# Mutating a nanobody against a Salmonella baseplate protein

Target, a Salmonella baseplate protein (possibly one domain): MLRNESSQVTIGNDWTQITDGRADEVIQFYVVVDICRSPTRPAKDAPSLRYEATTVTITAPDIAWIRTVYVDSAIANIW

Starting nanobody binder, numbered sequentially: DVQLQASGGGSVQAGGSLRLSCVASQNIDSFLGMGWYRQVPGSQRERVALIVDGKIFYAGSVEGRFTISRDNAKNSIYLQMNNLKPEDSAVYYCRAMRSASYWGQGTQVTVSS

Co-folded model of the target and the binder:
Amino acid sequence: MLRNESSQVTIGNDWTQITDGRADEVIQFYVVVDICRSPTRPAKDAPSLRYEATTVTITAPDIAWIRTVYVDSAIANIW
Amino acid sequence: DVQLQASGGGSVQAGGSLRLSCVASQNIDSFLGMGWYRQVPGSQRERVALIVDGKIFYAGSVEGRFTISRDNAKNSIYLQMNNLKPEDSAVYYCRAMRSASYWGQGTQVTVSS
């Protein structure tokens, strides 16, 4: 039985970095979010894609940022 | 408390097949997802195959050769591994997630050329 780092990330209305570009990541969320790929923290009005609750793959070397749209806070799961 | 037991590893020649099993101590319908990972000593643990939200994801290196499946009645997931290559040699771990990640102890797969 192996124990590791938390695979859950709290996300809010501000951009949260969800990947670091080192590997492909599978991200699961249960609320509407915006996702933006950027090597640095995006501006508040940066172009982004809006997703309803789903699971997405972010491929290396992209660095992805995520934010909630309608709720103040939610959990995103990292697979 | 969730416990996962992985089994089915072993030694096989390149081109051969193995089937891994992972049995959960609780009803797997309660999990947000499950999957298989592998690790070679000295390397990071690598994602192999997932079932999350009814969707299946494969690492590019195994797509077309490996198949993940689940059997709710047996509280199990499986990994059918065909056309095995030496680079598939690793310890394979199953993972389930609910309030936290739970990991099995792993099963060794060794593929000789």

All structures and binding effects described here were computed, not measured.

## Round 1: p.Lys55Arg + p.Ser99Asn

Binder Lys55 in CDR2 hydrogen-bonded to target Thr54, and Ser99 in CDR3 grazed target Gln8. The pair was predicted to be harmless. Arginine, another long, positive donor, kept the bond, and Asn99 stayed peripheral. The starting design remained the running best.

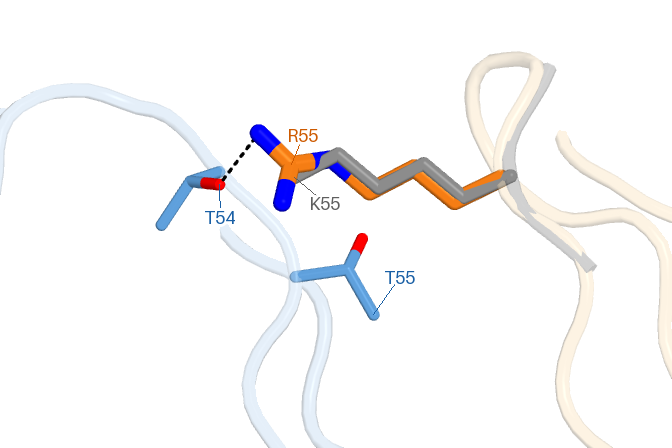
Close-up of p.Lys55Arg by target Thr54 and Thr55, with the old side chain gray, the new orange and target residues blue. In every panel, a dashed line is a polar contact in that particular model; some don't hold up in repeat predictions, and the text doesn't count them.

## Round 2: p.Leu50Val + p.Arg95Phe

Binder Leu50 (CDR2) lay against target Val26 and Trp79, while Arg95 (CDR3) touched Trp79 and hydrogen-bonded to target Ser7 and the Ile78 backbone. Predicted binding was essentially unchanged, and neither mutation was kept. Both new residues touched only Trp79, and binder Arg47 lost its salt bridge to target Glu25. Aromatic packing may have offset the missing polar contacts.

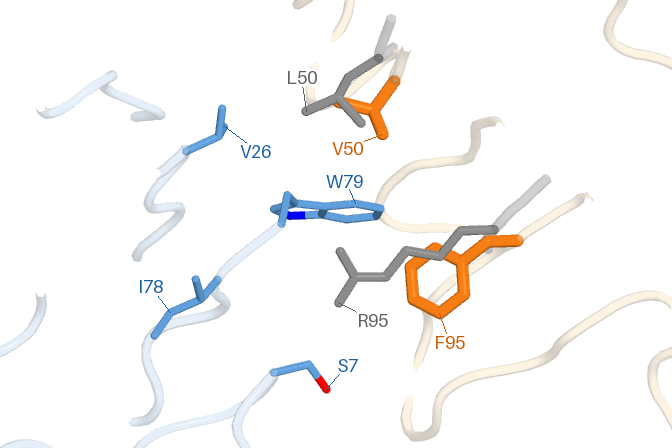
p.Arg95Phe and p.Leu50Val with target Ser7, Val26, Ile78 and Trp79.

## Round 3: p.Val52Leu + p.Lys55Arg

In CDR2, binder Val52 rested on target Gln28 and Trp79, and Lys55 bonded to target Thr54. This pair was predicted to be advantageous and became the running best. Leu52 kept only Trp79, Arg55 kept its bond, and binder Asp53 traded a hydrogen bond to target Thr55 for one to Tyr30. Since Arg55 had brought no evident gain in round 1, leucine was the likelier cause.

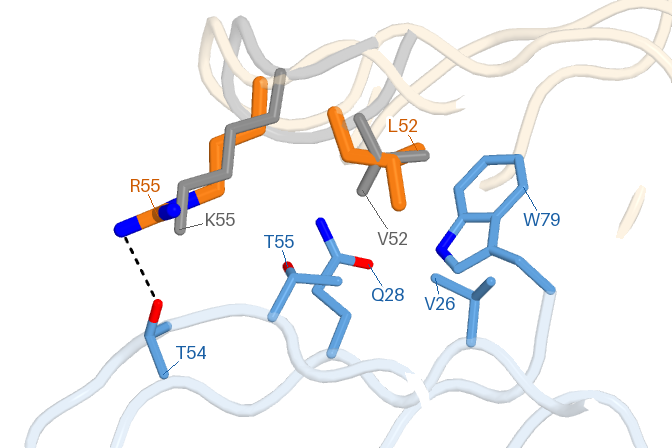
p.Val52Leu and p.Lys55Arg with target Val26, Gln28, Thr54, Thr55 and Trp79.

## Round 4: p.Gly33Phe + p.Leu50Phe

Binder Gly33 (CDR1) sat at the edge of target Trp79, and Leu50 covered Val26 and Trp79. Predicted binding was far weaker, and the variant was discarded. No reliable pose emerged, perhaps because one or both rings crowded the space around Trp79.

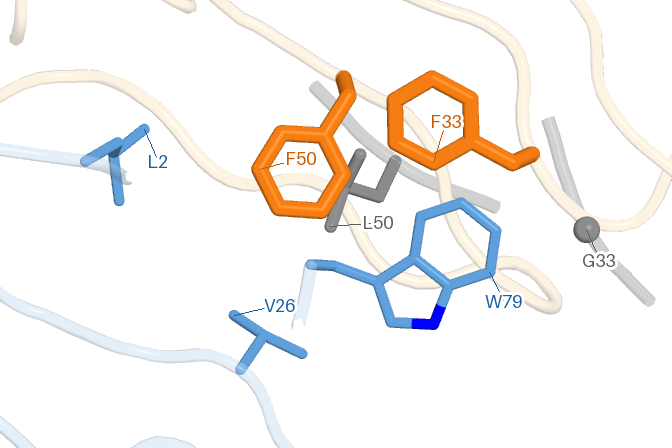
p.Leu50Phe and p.Gly33Phe with target Leu2, Val26 and Trp79.

## Round 5: p.Arg55Leu + p.Arg95Leu

Binder Arg55 bonded to target Thr54, and Arg95 engaged target Ser7, Ile78 and Trp79. Replacing both was predicted to be very damaging, so the arginines stayed. The complex could not be placed confidently. Leucine offers neither side-chain hydrogen bonds nor the flat face that may have served Phe95, though either mutation could have been responsible.

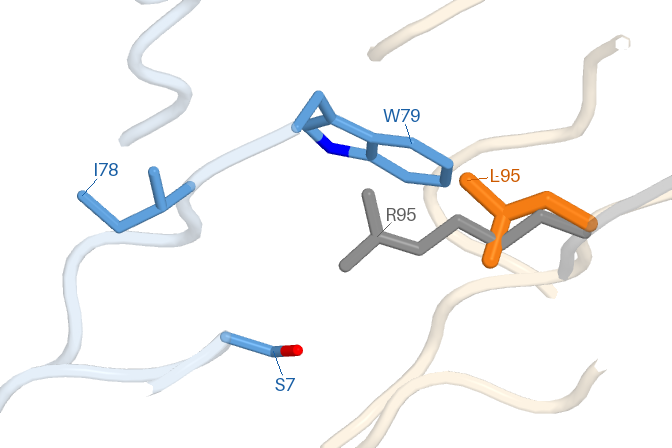
p.Arg95Leu overlaid on the earlier design's pose, with target Ser7, Ile78 and Trp79.

## Round 6: p.Leu52Tyr + p.Met97Trp

Binder Leu52 touched target Trp79, and Met97 (CDR3) lay across target Gln8, Asn77 and Trp79. The variant was far inferior by the score and was dropped. Its pose was uncertain; rigid aromatics may not have fitted where flexible chains had.

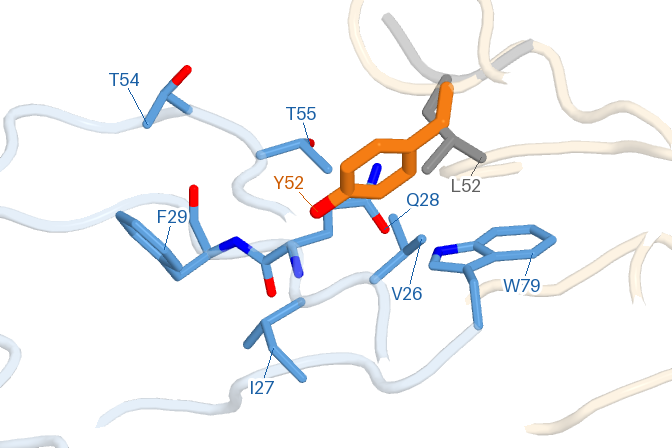
p.Leu52Tyr overlaid on the earlier design's pose, amid target residues including Val26, Gln28 and Trp79.

## Round 7: p.Gly33Ser + p.Asp53His

Binder Gly33 brushed target Trp79, while Asp53 hydrogen-bonded to target Gln28 and Tyr30. These mutations were predicted to be very harmful and were rejected. No dependable pose remained. Histidine may have disrupted the carboxylate's bonds, or even serine may have been too large at 33.

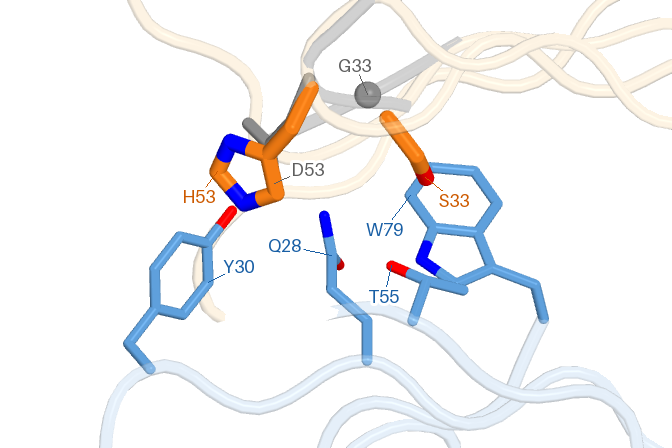
p.Asp53His and p.Gly33Ser overlaid on the earlier design's pose, with target Gln28, Tyr30, Thr55 and Trp79.

## Round 8: p.Gly33Ser + p.Arg55Ser

Binder Gly33 bordered target Trp79, and Arg55 reached target Thr54. Predicted binding became much weaker, leaving the running best unchanged. The pose was again unresolved. Every replacement of Gly33 had fared badly, suggesting a need for glycine's smallness or flexibility, but none came alone, and Ser55 may also have been too short.

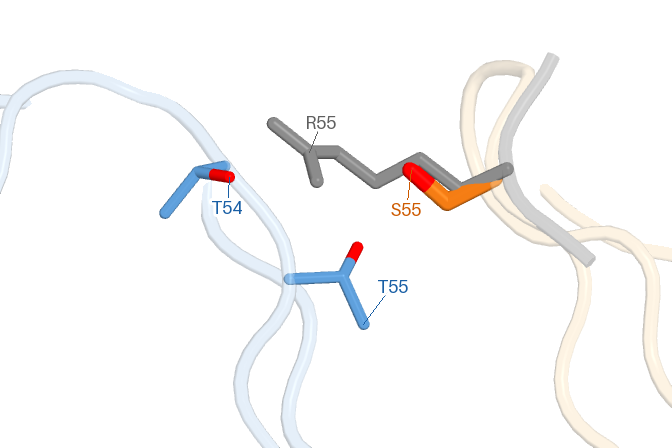
p.Arg55Ser overlaid on the earlier design's pose, with target Thr54 and Thr55.

## Round 9: p.Leu50Ile + p.Leu52Val

Both binder leucines touched target Trp79, and Leu50 also met Val26. The pair was predicted to be harmful and was not kept. Ile50 preserved its contacts, but Val52 returned to target Gln28, and binder Asp53 swung from target Tyr30 back to Thr55. This reversal of round 3 implicated position 52.

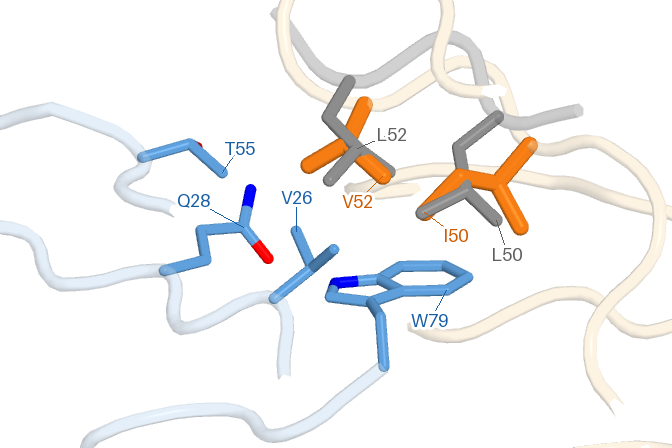
p.Leu52Val and p.Leu50Ile with target Val26, Gln28, Thr55 and Trp79.

## Round 10: p.Leu52Val + p.Ala96Gly

Binder Leu52 leaned on target Trp79, which Ala96 (CDR3) scarcely reached. Predicted binding was far weaker, and the variant was set aside. Unlike round 9, it gave no credible pose, so glycine may have added to valine's cost by loosening CDR3.

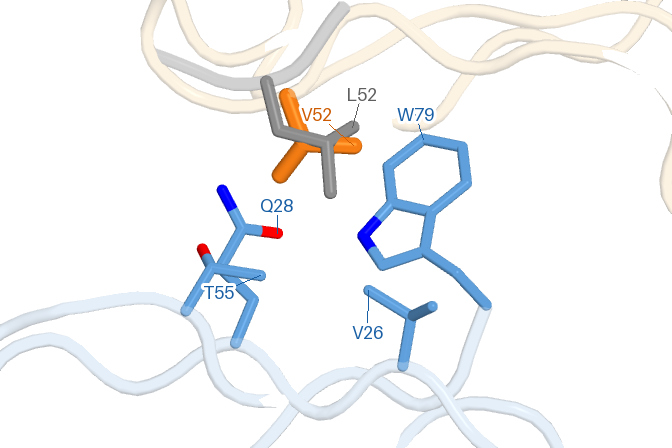
p.Leu52Val with target Val26, Gln28, Thr55 and Trp79.

## Round 11: p.Phe57His + p.Ala100Gly

Binder Phe57 (CDR2) covered target Val26 and Thr55, and Ala100 (CDR3) skimmed target Gln8. The pair was predicted to be helpful and became the running best. His57 still met Val26 and now hydrogen-bonded to Thr55, while the Gly100 backbone bonded to Gln8. A polar ring plausibly suited this partly polar surface, although the credit could not be divided.

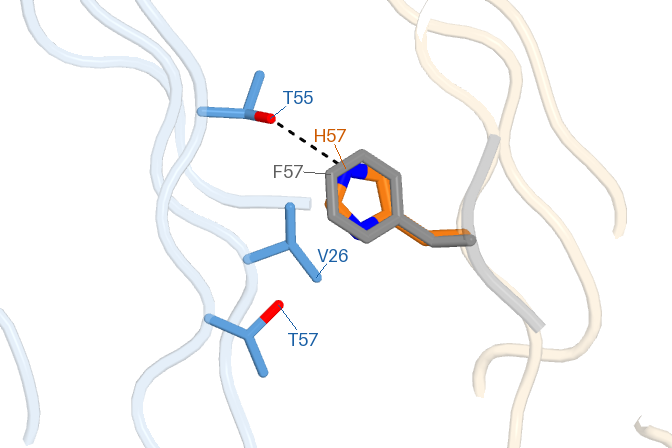
p.Phe57His with target Val26, Thr55 and Thr57.

## Round 12: p.Leu50Phe + p.Ser101Asp

Binder Leu50 contacted target Val26 and Trp79, and Ser101 (CDR3) hydrogen-bonded to target Ser7. Predicted to be highly damaging, the pair was discarded. No trustworthy pose was found. Phe50, shared with round 4, again suggested crowding.

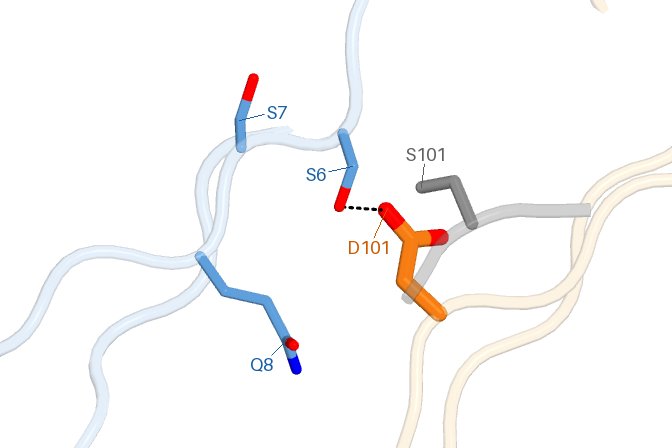
p.Ser101Asp with target Ser6, Ser7 and Gln8.

## Round 13: p.Leu52Gly + p.Arg98Lys

Binder Leu52 now spanned target Thr55 and Trp79, and the backbone of Arg98 (CDR3) bonded to target Gln8. Predicted binding was much weaker, so both residues stayed. The pose was indeterminate. Lysine could in principle keep a backbone bond, making the loss of leucine's packing the likelier cause.

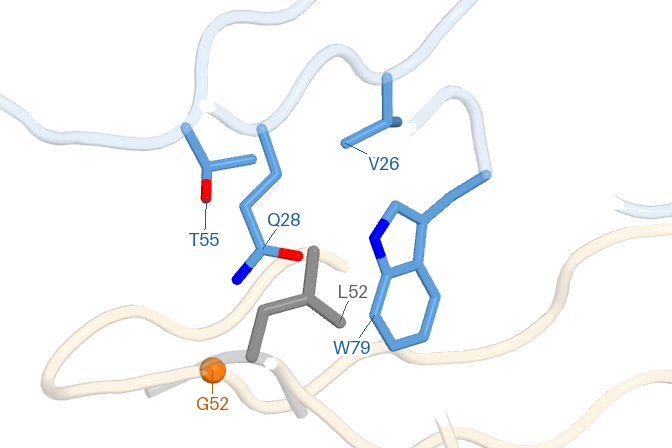
p.Leu52Gly with target Val26, Gln28, Thr55 and Trp79.

## Round 14: p.Leu50Val + p.Ser99Asn

Binder Leu50 sat on target Val26 and Trp79, with Ser99 just reaching target Gln8. Predicted binding was stronger, and this became the running best. Val50 touched only Trp79, and Asn99 remained marginal. Binder Arg47 gained contact with Trp79 and His57 bonded to target Thr57, but binder Arg55 and Arg98 lost their bonds. The contacts did not clearly explain the gain, and both mutations had earlier appeared in neutral pairs.

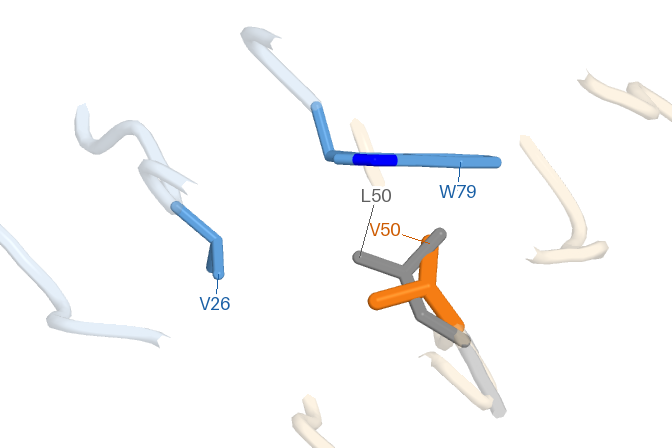
p.Leu50Val with target Val26 and Trp79.

## Round 15: p.Leu52Val + p.Gly100Ala

Binder Leu52 lay against target Thr55 and Trp79, while Gly100 by now only grazed target Gln8. These reversions were predicted to be very harmful and were rejected. Val52 added contact with target Gln28, binder Asp53 again lost target Tyr30, and Ala100 made no lasting contact. Valine apparently seated CDR2 less favorably, and alanine may have contributed.

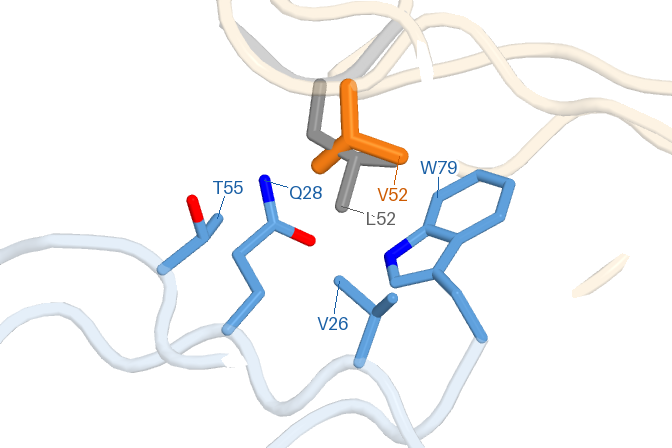
p.Leu52Val with target Val26, Gln28, Thr55 and Trp79.

## Round 16: p.Leu32Thr + p.Ser101Asp

Binder Leu32 (CDR1) touched target Tyr30 and bonded through its backbone to target Gln28; Ser101 bonded to target Ser7. The variant was superior by the score and became the running best. Both new residues kept these contacts, binder Leu52 reached target Val26, and binder Arg98 regained its bond to Gln8. Aspartate may have accepted Ser7's hydroxyl better, though neither mutation was isolated. Its presence here pointed further to Phe50 as the problem in round 12.

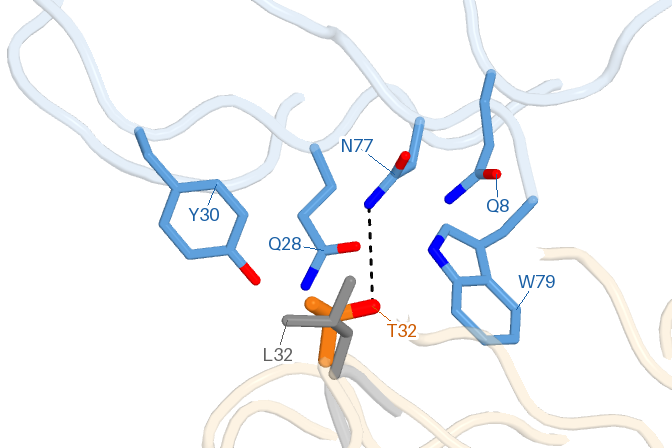
p.Leu32Thr with target Gln8, Gln28, Tyr30, Asn77 and Trp79.

## Round 17: p.Met34Arg + p.Asp101Ser

Binder Met34 (CDR1) hardly touched target Trp79, and Asp101 bonded to target Ser7. Predicted binding was far weaker, and the pair was dropped. No convincing pose survived. Because Ser101 had served earlier designs, suspicion fell on Arg34, a charge at a position that usually faces the nanobody core.

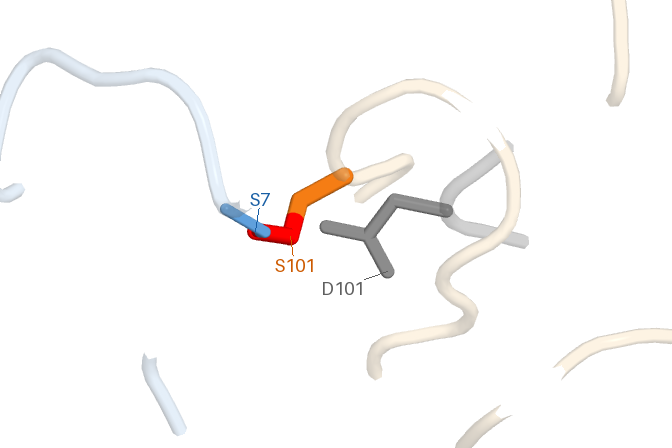
p.Asp101Ser with target Ser7.

## Round 18: p.Leu52Ile + p.Arg55Tyr

Binder Leu52 bridged target Val26, Thr55 and Trp79, and Arg55 lay along target Thr54 and Thr55. The change was predicted to be damaging and was not adopted. Tyr55 gained hydrogen bonds to target Thr57, but Ile52 shifted toward target Gln28, and binder Asp53 lost its bonds to Gln28 and Tyr30. Isoleucine, β-branched like valine, may have imposed a similar penalty.

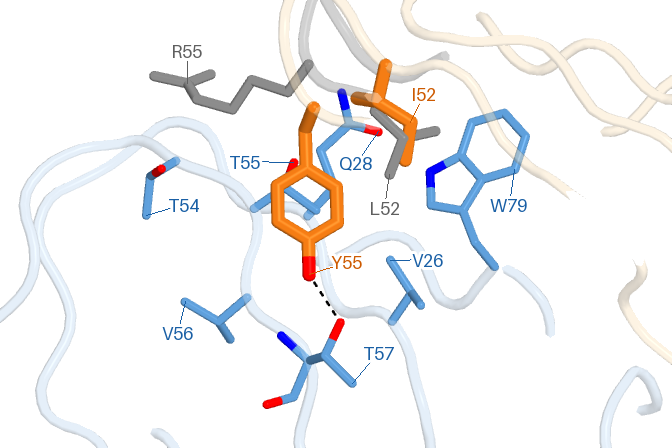
p.Leu52Ile and p.Arg55Tyr amid target residues including Val26, Gln28, Thr55, Thr57 and Trp79.

## Round 19: p.His57Asn + p.Ala96Met

Binder His57 rested on target Val26 and bonded to target Thr55, while Ala96 lay at the fringe of target Trp79. The pair was predicted to be harmful and was rejected. Asn57 only brushed target Val26 and Thr57, and Met96 found no stable partner. Asparagine probably lacked the ring's reach and packing surface.

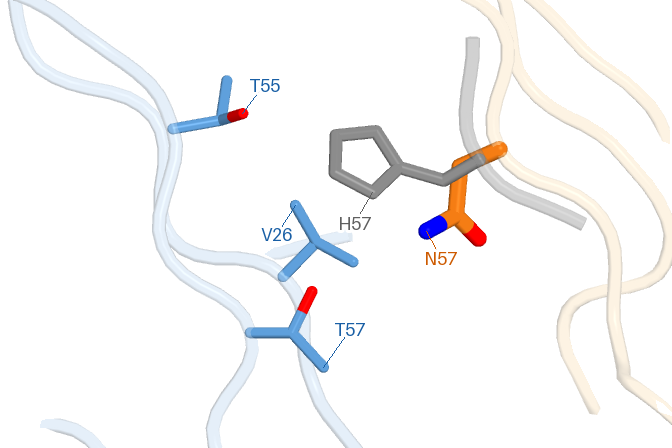
p.His57Asn with target Val26, Thr55 and Thr57.

## The best design and what the predictions favored

The round 16 design was best overall, carrying p.Leu32Thr + p.Leu50Val + p.Val52Leu + p.Lys55Arg + p.Phe57His + p.Ser99Asn + p.Ala100Gly + p.Ser101Asp. Its predicted binding was far stronger than the starting design's, with moderate confidence in the interface.

Final sequence: DVQLQASGGGSVQAGGSLRLSCVASQNIDSFTGMGWYRQVPGSQRERVAVILDGRIHYAGSVEGRFTISRDNAKNSIYLQMNNLKPEDSAVYYCRAMRNGDYWGQGTQVTVSS

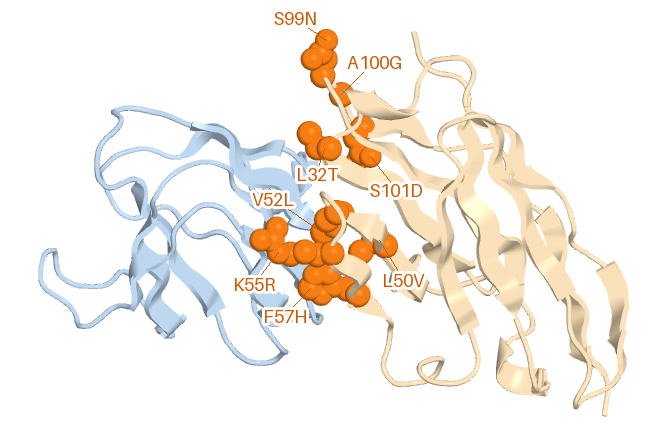
The final complex, target pale blue and binder pale orange, with side chains that differ from the start as orange spheres.

The predictions favored surrounding target Trp79 with moderately sized side chains: valine or leucine at binder position 50, leucine at 52 and methionine at 97, alongside Arg95, whose replacement by phenylalanine was tolerated in one pair. Leu52 had the most consistent support, and accompanied the bonding of binder Asp53 to both target Gln28 and Tyr30.

Around that center, they favored polar partners: binder His57 against target Val26 and Thr55, a long basic residue at 55 beside target Thr54, and aspartate or serine at 101 for target Ser7. Binder Arg47 bonded to the target Asp24 backbone, while the backbones of binder Thr32 and Arg98 held target Gln28 and Gln8.

Although mutations always came in pairs, the predictions argued against aromatics at binder positions 50, 52 and 97, β-branching or glycine at 52, a charge at 34, and replacing Gly33.